Q: The target is the plasmid stabilization system protein from Bacteroidota, and the binder is a nanobody; each chain is numbered straight through from its first residue.
Target sequence: MYKTVILPLAKEDIKSTAKWYNKQQKGLGKRFTKEVRKKVAHISKNPENIVTRYRDVKTAIVDVFPYMIHFIVDQENKTIIISAVFAMAQSPQNWNAREQD
Starting nanobody: QVQLQESGGGLVQAGGSLRLSCAASGRTDGISLMGWFRQAPGKEREFVATVSVEYGVAVYADFVKGRFTLSRDNAKNMVYLQMNSLKPEDTAVYYCGARRPSYYSGVSEGFHYWGQGTQVTVSS

A model of the two together, with the target as the first chain:
């Protein structure tokens, strides 16, 4: 089971998205955060089976919300690094803005 | 095991409106997201809008800019895309897509079920 590191920008993605969902329906931000946590746990069990999209970054959809978790697998340290949580609406070019870290 | 059928496409002048429908049938239990994608000739399929089946909240691509509204009739397993203020750039085949959650740690992204598509043509 891999360790999980969530980068600061990804933490902010989760926080801002949860705030947006709370404005749509009371309590929905909590459900979004729960589903993100659930998907991160699934990723940490066997991250190598997930297809690489660009520059060694892999993506997975938060199953009940239209958001994608972007992550990198560090096999040597058995760590997944969560780099972004983006709506499916964002273009692939926005993904590249986060990769320099 | 899930079939998706789009309807409502057609030819319309710029500034006009169309309403696309997608009917889901078969084993629809467990579908978590439904939505619309489009593909213009020579371009890759792009995301238009999707709705969470459980929560009913829609997310839209940036180019939509409030012109399209996605809605769902849960009782009928129907998803609708109301498209207003259509532009020639909106010309494409529109596909309905559906996603079932992955129960394995090796999660594949994207949508698993697709309709055959419905043509939308916006003349200038």
């Amino acid at each position: 089971m891999y360790k999980t590191v969530i980068l600061p920008l990804a933490k902010e993605d989760i926080k801002s998205t949860a705030k947006w969902y709370n404005k749509q329906q009371k309590g929905l931000g909590k459900r979004f955060t729960k589903e993100v946590r659930k998907k991160v746990a699934h990723i940490s069990k066997n991250p190598e089976n997930i297809v690489t999209r660009y520059r060694d970054v892999k993506t997975a959809i938060v199953d009940v919300f239209p958001y994608m978790i972007h992550f990198i697998v560090d096999q040597e340290n058995k760590t997944i690094i969560i780099s972004a949580v983006f709506a499916m609406a964002q273009s692939p070019q926005n993904w590249n803005a986060r990769e320099q870290d | 095991q899930v079939q998706l059928q789009e309807s409502g496409g057609g030819l319309v002048q710029a500034g006009g409106s169309l309403r696309l429908s997608c009917a889901a049938s078969g084993r629809t239990d467990g579908i978590s997201l439904m939505g619309w994608f489009r593909q213009a000739p020579g371009k890759e399929r792009e995301f238009v809008a999707t709705v969470s089946v459980e929560y009913g909240v829609a997310v839209y691509a940036d180019f939509v800019k409030g012109r399209f509204t996605l809605s769902r009739d849960n009782a009928k397993n129907m998803v609708y895309l109301q498209m207003n203020s259509l532009k020639p750039e909106d010309t494409a085949v529109y596909y309905c897509g559906a996603r079932r959650p992955s129960y394995y740690s090796g999660v594949s992204e994207g949508f698993h079920y697709w309709g055959q598509g419905t043509q939308v043509t916006v003349s200038s």
The structures and the binding changes discussed here are a computational model's predictions, not observations. Trial 1 makes two substitutions, Y to L at position 55 in CDR2 and F to L at position 111 in CDR3. Does this variant represent an improvement in binding to the target?

A: No; predicted binding is neither better nor worse, so the starting nanobody remains the working design. There, the binder's Y55 makes a backbone hydrogen bond to the target's Q25 and packs against L28, R31, V64 and F65. L55 keeps L28, V64 and F65 but loses Q25 and R31. F111 rests on the target's M88, a contact L111 doesn't hold steadily, while the binder's L33 gains I61. Leucine is still greasy, which probably preserves enough of the contact at 55.

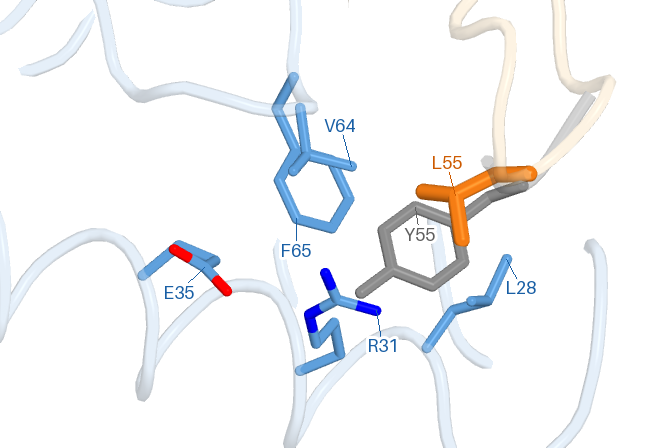
Y to L at position 55, with the old side chain in gray, the new one in orange and the target's L28, R31, E35, V64 and F65 in blue. The close-ups each come from a single predicted structure, whose polar contacts are dashed; the text follows the consensus of the predictions, so the two can differ.

Q: Trial 2 changes L to A at position 33 in CDR1 and G to S at position 110 in CDR3. How would you rate the pair as a modification to the binder's binding?

A: Harmful, most likely, and by a large predicted margin; the working design is unchanged. L33 covers the target's F65 and P66, whereas G110 only grazes I61. The model finds no reliable placement for the variant, so there are no new contacts to compare. Alanine is much smaller than leucine and probably leaves F65 and P66 poorly covered, though the pair doesn't show how much S110 contributes.

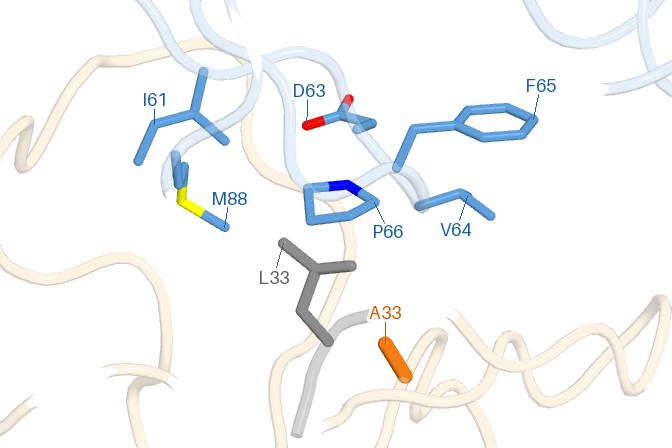
L to A at position 33, near the target's I61, D63, V64, F65, P66 and M88.

Q: Trial 3 puts Q in place of T at position 50 in CDR2 and F in place of E at position 109 in CDR3. Does the variant lose or gain affinity relative to the working design?

A: It is predicted to lose affinity, and heavily, so the working design stays. T50 packs on the target's P66, and E109 forms a salt bridge with the target's R53. The variant's pose can't be trusted, so what replaces those contacts is unknown. Phenylalanine has no charge to offer R53, a likely part of the loss, but the larger, polar Q50 may share the blame.

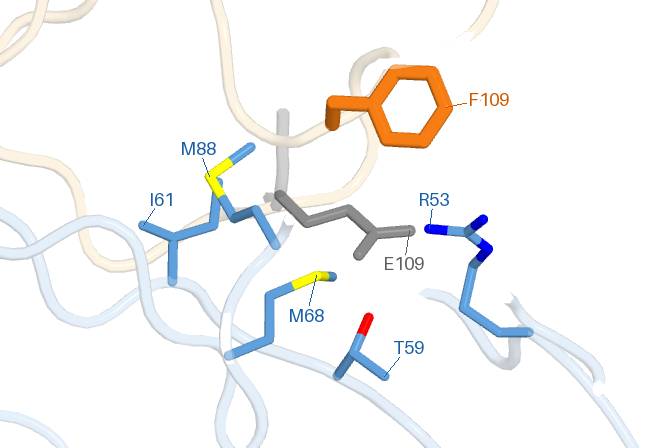
E to F at position 109, laid onto the earlier design's pose, with the target's R53, T59, I61, M68 and M88.

Q: Trial 4 combines S to Y at position 32 in CDR1 with Y to D at position 55 in CDR2. Would that be a step backward for this binder?

A: Yes, predicted binding worsens greatly, and the working design is kept. S32 packs on the target's V64. Y55 holds Q25 through its backbone and lies against L28, R31, V64 and F65. With no dependable model of the variant, its own contacts remain unknown. A small, charged aspartate is probably a poor partner for L28, V64 and F65, but Y32 changes at the same time.

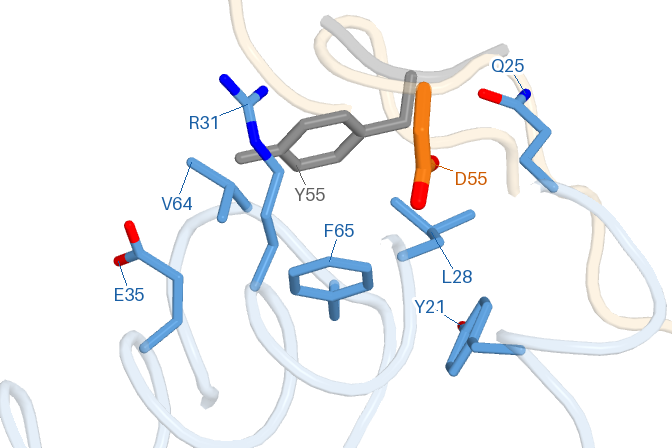
Y to D at position 55, laid onto the earlier design's pose, with the target's Y21, Q25, L28, R31, E35, V64 and F65.

Q: Trial 5 uses Y to D at position 55 again, now with S to F at position 105 in CDR3. How does this alter the interaction between the binder and the target?

A: The interaction is predicted to be greatly diminished, and the working design stands. Y55 has the same broad contact as before, while S105 only brushes the target's N46 and I50. Again the variant has no trustworthy pose. Two different partners for D55 now give the same result, which makes D55 the likelier cause without proving it.

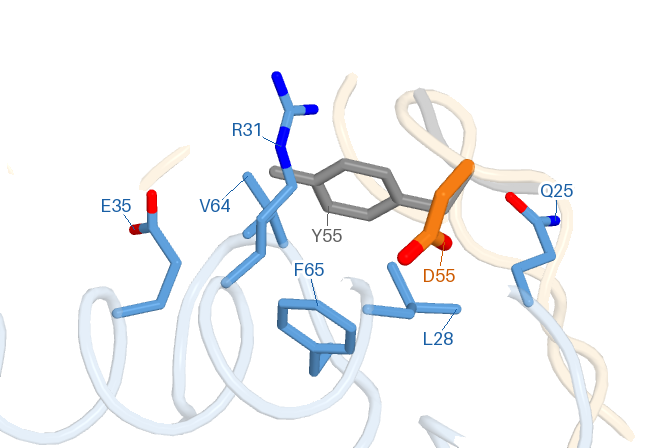
Y to D at position 55, laid onto the earlier design's pose, with the target's Q25, L28, R31, E35, V64 and F65.

Q: Trial 6 changes R to K at position 99 and G to F at position 106, both in CDR3. Would this be considered an affinity-maturing change?

A: No, affinity is predicted to stay flat, so nothing is carried forward. R99 forms a salt bridge with the target's D63 and packs on I61, though it also sits close to K39, which has the same charge. K99 keeps both the salt bridge and the I61 contact. G106 lightly touches N49 and I50, and F106 touches only N49. Lysine's matching positive charge probably explains why position 99 tolerates the swap.

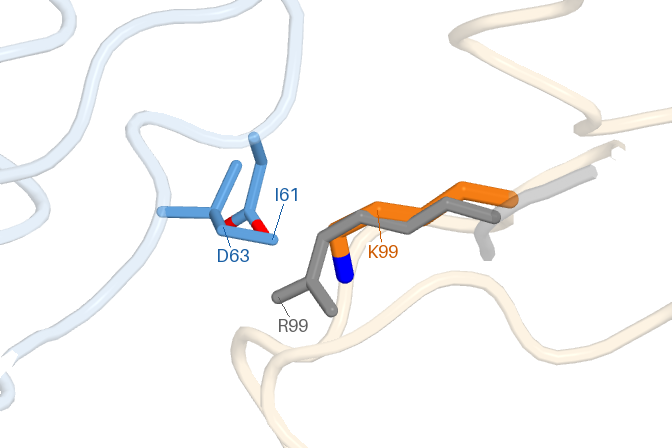
R to K at position 99, with the target's I61 and D63.

Q: Trial 7 pairs L to Y at position 33 in CDR1 with G to V at position 106 in CDR3. Does this variant represent an improvement in binding to the target?

A: No, a large predicted regression, and the working design doesn't change. L33 sits on the target's F65 and P66; G106 has only light contact with N49 and I50. The model gives no usable pose for the new pair. Tyrosine is bulkier than leucine and carries a polar hydroxyl, so it may not fit where L33 does, but V106 can't be cleared.

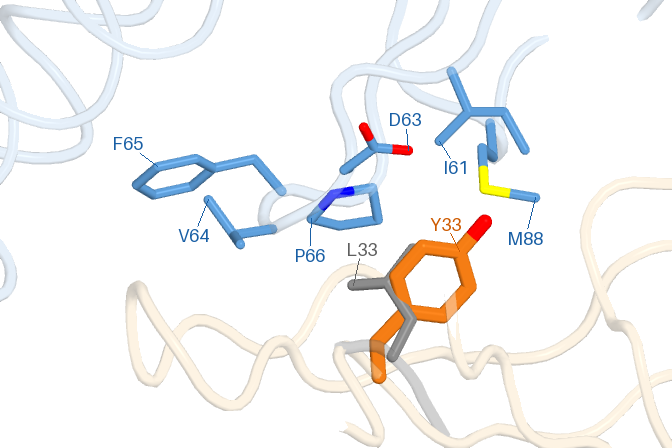
L to Y at position 33, laid onto the earlier design's pose, with the target's I61, D63, V64, F65, P66 and M88.

Q: Trial 8 changes T to S at position 50 in CDR2 and P to S at position 101 in CDR3. How would you rate the pair?

A: Beneficial, most likely: predicted binding is better, and both substitutions enter the working design. S50 still packs on the target's P66, as T50 does. P101 packs on D63, while S101 only skims it. Elsewhere the binder's V57 gains Q25, V59 gains W20 and E109 gains A60. Those gains fit the result, but the direct contacts don't show which serine is responsible.

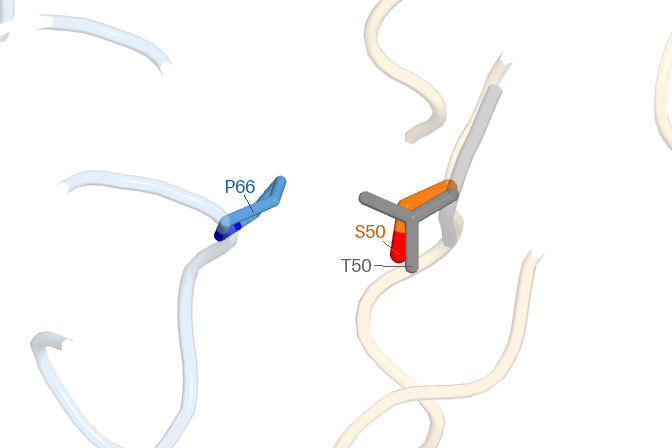
T to S at position 50, with the target's P66.

Q: Trial 9 works in CDR3 of the updated design, with R to Q at position 99 and S to A at position 102. Does the variant lose or gain affinity relative to the working design?

A: It is predicted to lose affinity, so the working design keeps R99 and S102. R99's salt bridge with the target's D63 disappears, and Q99 makes only faint contact with I61, D63 and their neighbors. A102 keeps the backbone hydrogen bond that S102 makes to D63. Further off, S32 loses its hydrogen bond to D63's backbone, Y55 loses F65 and E109 loses A60. Glutamine is uncharged and can't replace the salt bridge, which is the likeliest reason.

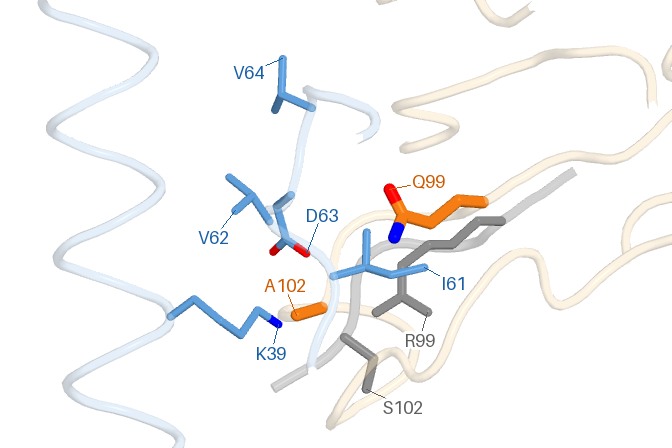
R to Q at position 99 and S to A at position 102, with the target's K39, I61, V62, D63 and V64.

Q: Trial 10 changes S to R at position 32 in CDR1 and Y to P at position 103 in CDR3. Would this be a step backward?

A: No, more like standing still: predicted binding is about the same, and the working design remains. The side chain of S32 hydrogen-bonds to the backbone of the target's D63 and packs on V64; R32 packs on both residues without that bond. Y103 makes a backbone hydrogen bond to H42, which P103 reduces to a light touch. L33 gains D63. Arginine's positive charge beside the negative D63 may help offset the losses.

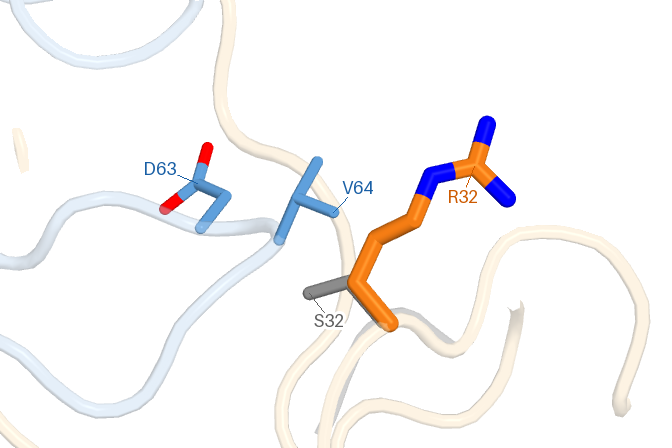
S to R at position 32, with the target's D63 and V64.

Q: Trial 11 brings in N for Y at position 55 in CDR2 and R for Y at position 103 in CDR3. How does this alter the interaction?

A: It is predicted to be greatly diminished, and the working design is retained. Y55 now also hydrogen-bonds to the target's R31, in addition to its Q25 bond and its packing on L28, R31, V64 and F65. Y103 has its backbone bond to H42. No credible pose emerges for the variant. Asparagine is small and polar, so it probably can't cover the greasy residues that tyrosine does, though R103 is a second possible cause.

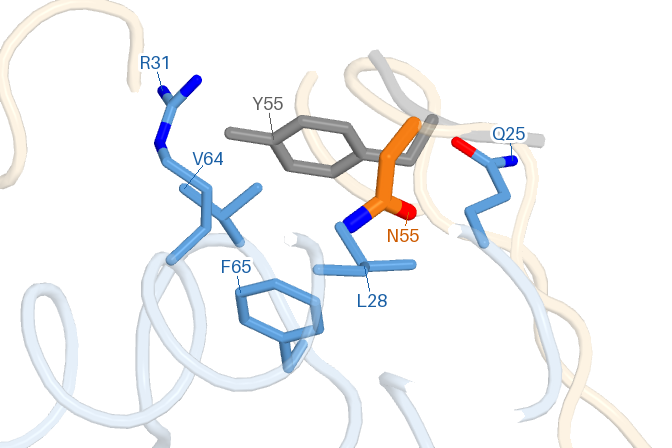
Y to N at position 55, laid onto the earlier design's pose, with the target's Q25, L28, R31, V64 and F65.

Q: Trial 12 stays in CDR2, with S to P at position 52 and Y to G at position 55. Would this be considered an affinity-maturing change?

A: No, it is predicted to erode affinity severely, and the working design is unaltered. S52's side chain hydrogen-bonds to the backbone of the target's V64, and Y55 has the wide contact already described. The variant can't be placed with any assurance. Proline's side chain can't hydrogen-bond and glycine has no side chain to pack, so both changes probably cost something; their shares can't be separated.

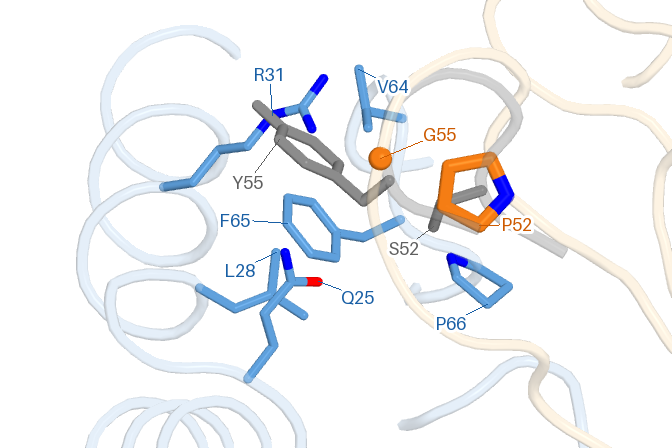
Y to G at position 55 and S to P at position 52, with the target's Q25, L28, R31, V64, F65 and P66.

Q: Trial 13 changes V to L at position 57 in CDR2 and F to Y at position 111 in CDR3. Does this variant represent an improvement in binding to the target?

A: No, a predicted regression, so V57 and F111 stay. V57 packs on the target's W20, Y21, Q24, Q25 and L28, but L57 keeps only Y21 and Q24. Y111 still rests on M88, as F111 does. S32 loses its bond to D63, Y55 its backbone bond to Q25, and V59 its contact with W20. The longer leucine seems to fit this patch less well, although Y111 isn't excluded as a contributor.

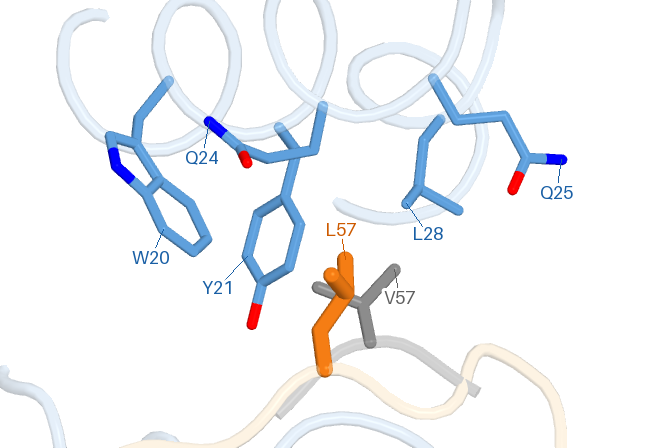
V to L at position 57, with the target's W20, Y21, Q24, Q25 and L28.

Q: Trial 14 combines V to F at position 59 in CDR2 with R to M at position 99 in CDR3. How would you rate it?

A: Harmful, most likely, with a large predicted loss; the working design is unmoved. V59 packs on the target's W20 and P66, and R99 holds D63 by a salt bridge while packing on I61. The variant's pose is too uncertain to read. Methionine has no charge for D63, a probable cost, and the bulk of F59 may add to it.

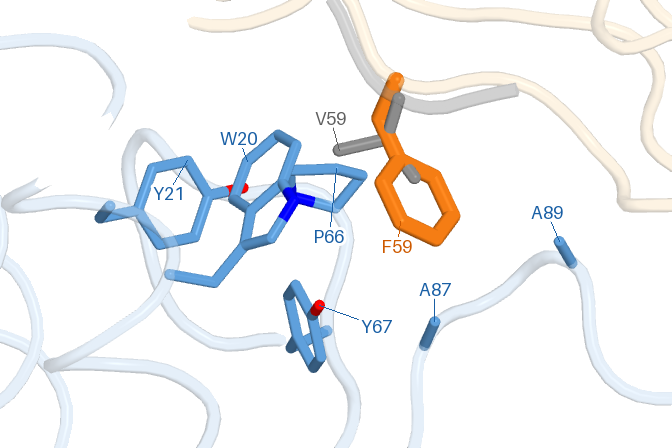
V to F at position 59, with the target's W20, Y21, P66, Y67, A87 and A89.

Q: Trial 15 changes L to I at position 33 in CDR1 and A to E at position 58 in CDR2. Does the variant lose or gain affinity relative to the working design?

A: It is predicted to lose a great deal, and the working design holds. L33 packs on the target's V64, F65 and P66; A58 barely reaches W20. No settled pose is available for the variant. Isoleucine is as greasy as leucine but branches differently, so shape may matter at 33. Equally, E58 puts a negative charge near W20, and the pair can't tell these apart.

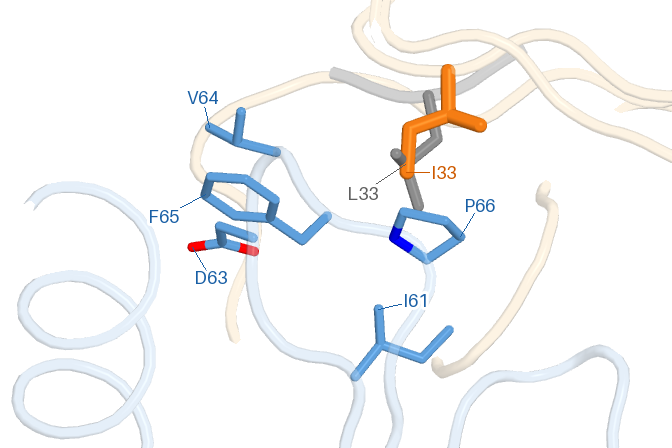
L to I at position 33, with the target's I61, D63, V64, F65 and P66.

Q: Trial 16 changes S to K at position 32 in CDR1 and A to V at position 58 in CDR2. Would this be a step backward?

A: No, a step forward: predicted binding improves, and both substitutions join the working design. The contacts don't readily explain it. K32 touches the target's D63 and V64 only lightly, without S32's hydrogen bond, and V58 meets W20 as faintly as A58 does. E109 gains packing on R53. Lysine's positive charge near D63 may help, but that is a tentative reading.

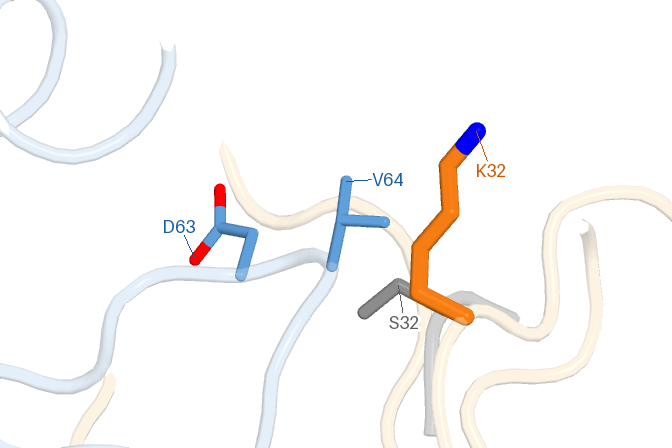
S to K at position 32, with the target's D63 and V64.

Q: Trial 17 places E at two CDR3 positions, replacing Y at 103 and S at 108. How does this alter the interaction?

A: The interaction is predicted to be enhanced, and both glutamates are carried forward. Y103 packs on the target's H42, and E103 has no lasting contact. S108 has none either, but E108 forms a salt bridge with K39, hydrogen-bonds to H42, packs on I50 and pairs backbone to backbone with I61. L33 and S101 gain packing on D63, and S102 gains a hydrogen bond to K39, while E109 loses its packing on R53. The opposite charges of E108 and K39 probably drive much of the gain.

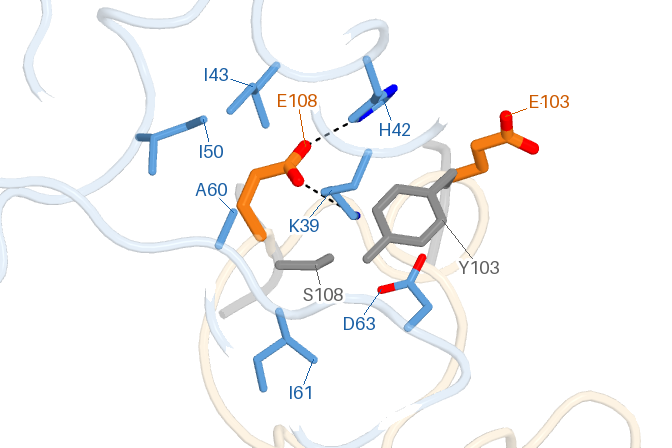
S to E at position 108 and Y to E at position 103, with the target's K39, H42, I43, I50, A60, I61 and D63.

Q: Which design is the overall best, and how does it compare with the start?

A: The design from trial 17 is the best, and its predicted binding is far better than the starting nanobody's, with moderate confidence in the modelled interface. It carries S32K, T50S, A58V, P101S, Y103E and S108E.
Final nanobody: QVQLQESGGGLVQAGGSLRLSCAASGRTDGIKLMGWFRQAPGKEREFVASVSVEYGVVVYADFVKGRFTLSRDNAKNMVYLQMNSLKPEDTAVYYCGARRSSEYSGVEEGFHYWGQGTQVTVSS

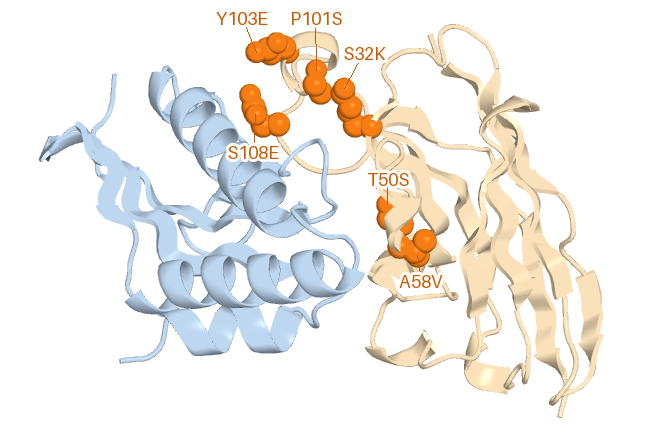
The whole final complex, with the target in pale blue, the binder in pale orange and the side chains that differ from the start as orange spheres.

Q: What does this target want from a binder?

A: The predictions favor a greasy center with charged partners around it. At 33, leucine covers V64, F65 and P66; alanine, tyrosine and isoleucine all come with large losses, though always alongside a second change. At 55, tyrosine reaches Q25, L28, R31, V64 and F65. Leucine is tolerated there, while variants with aspartate, asparagine or glycine fare badly. Compact valines suit 57 and 59, beside W20; the larger leucine and phenylalanine appear in losing pairs. At 50, a small serine against P66 is the safe choice.

Charge should be matched to the target. Position 99 needs a positive side chain for D63: lysine stands in for arginine, but the pairs with glutamine or methionine lose. E108 answers K39, and E109 answers R53. At 32, lysine comes with a gain and arginine with no change, so a positive charge near D63 is at least acceptable. S52 is best kept for its bond to V64's backbone, since its one replacement, proline, falls in a losing pair.

What to avoid, then, is shrinking or adding polarity at 33 and 55, adding bulk at 57 and 59, and removing the charges at 99 and 109. Most of these lessons come from paired substitutions, so they are leads for single-change tests, not settled rules.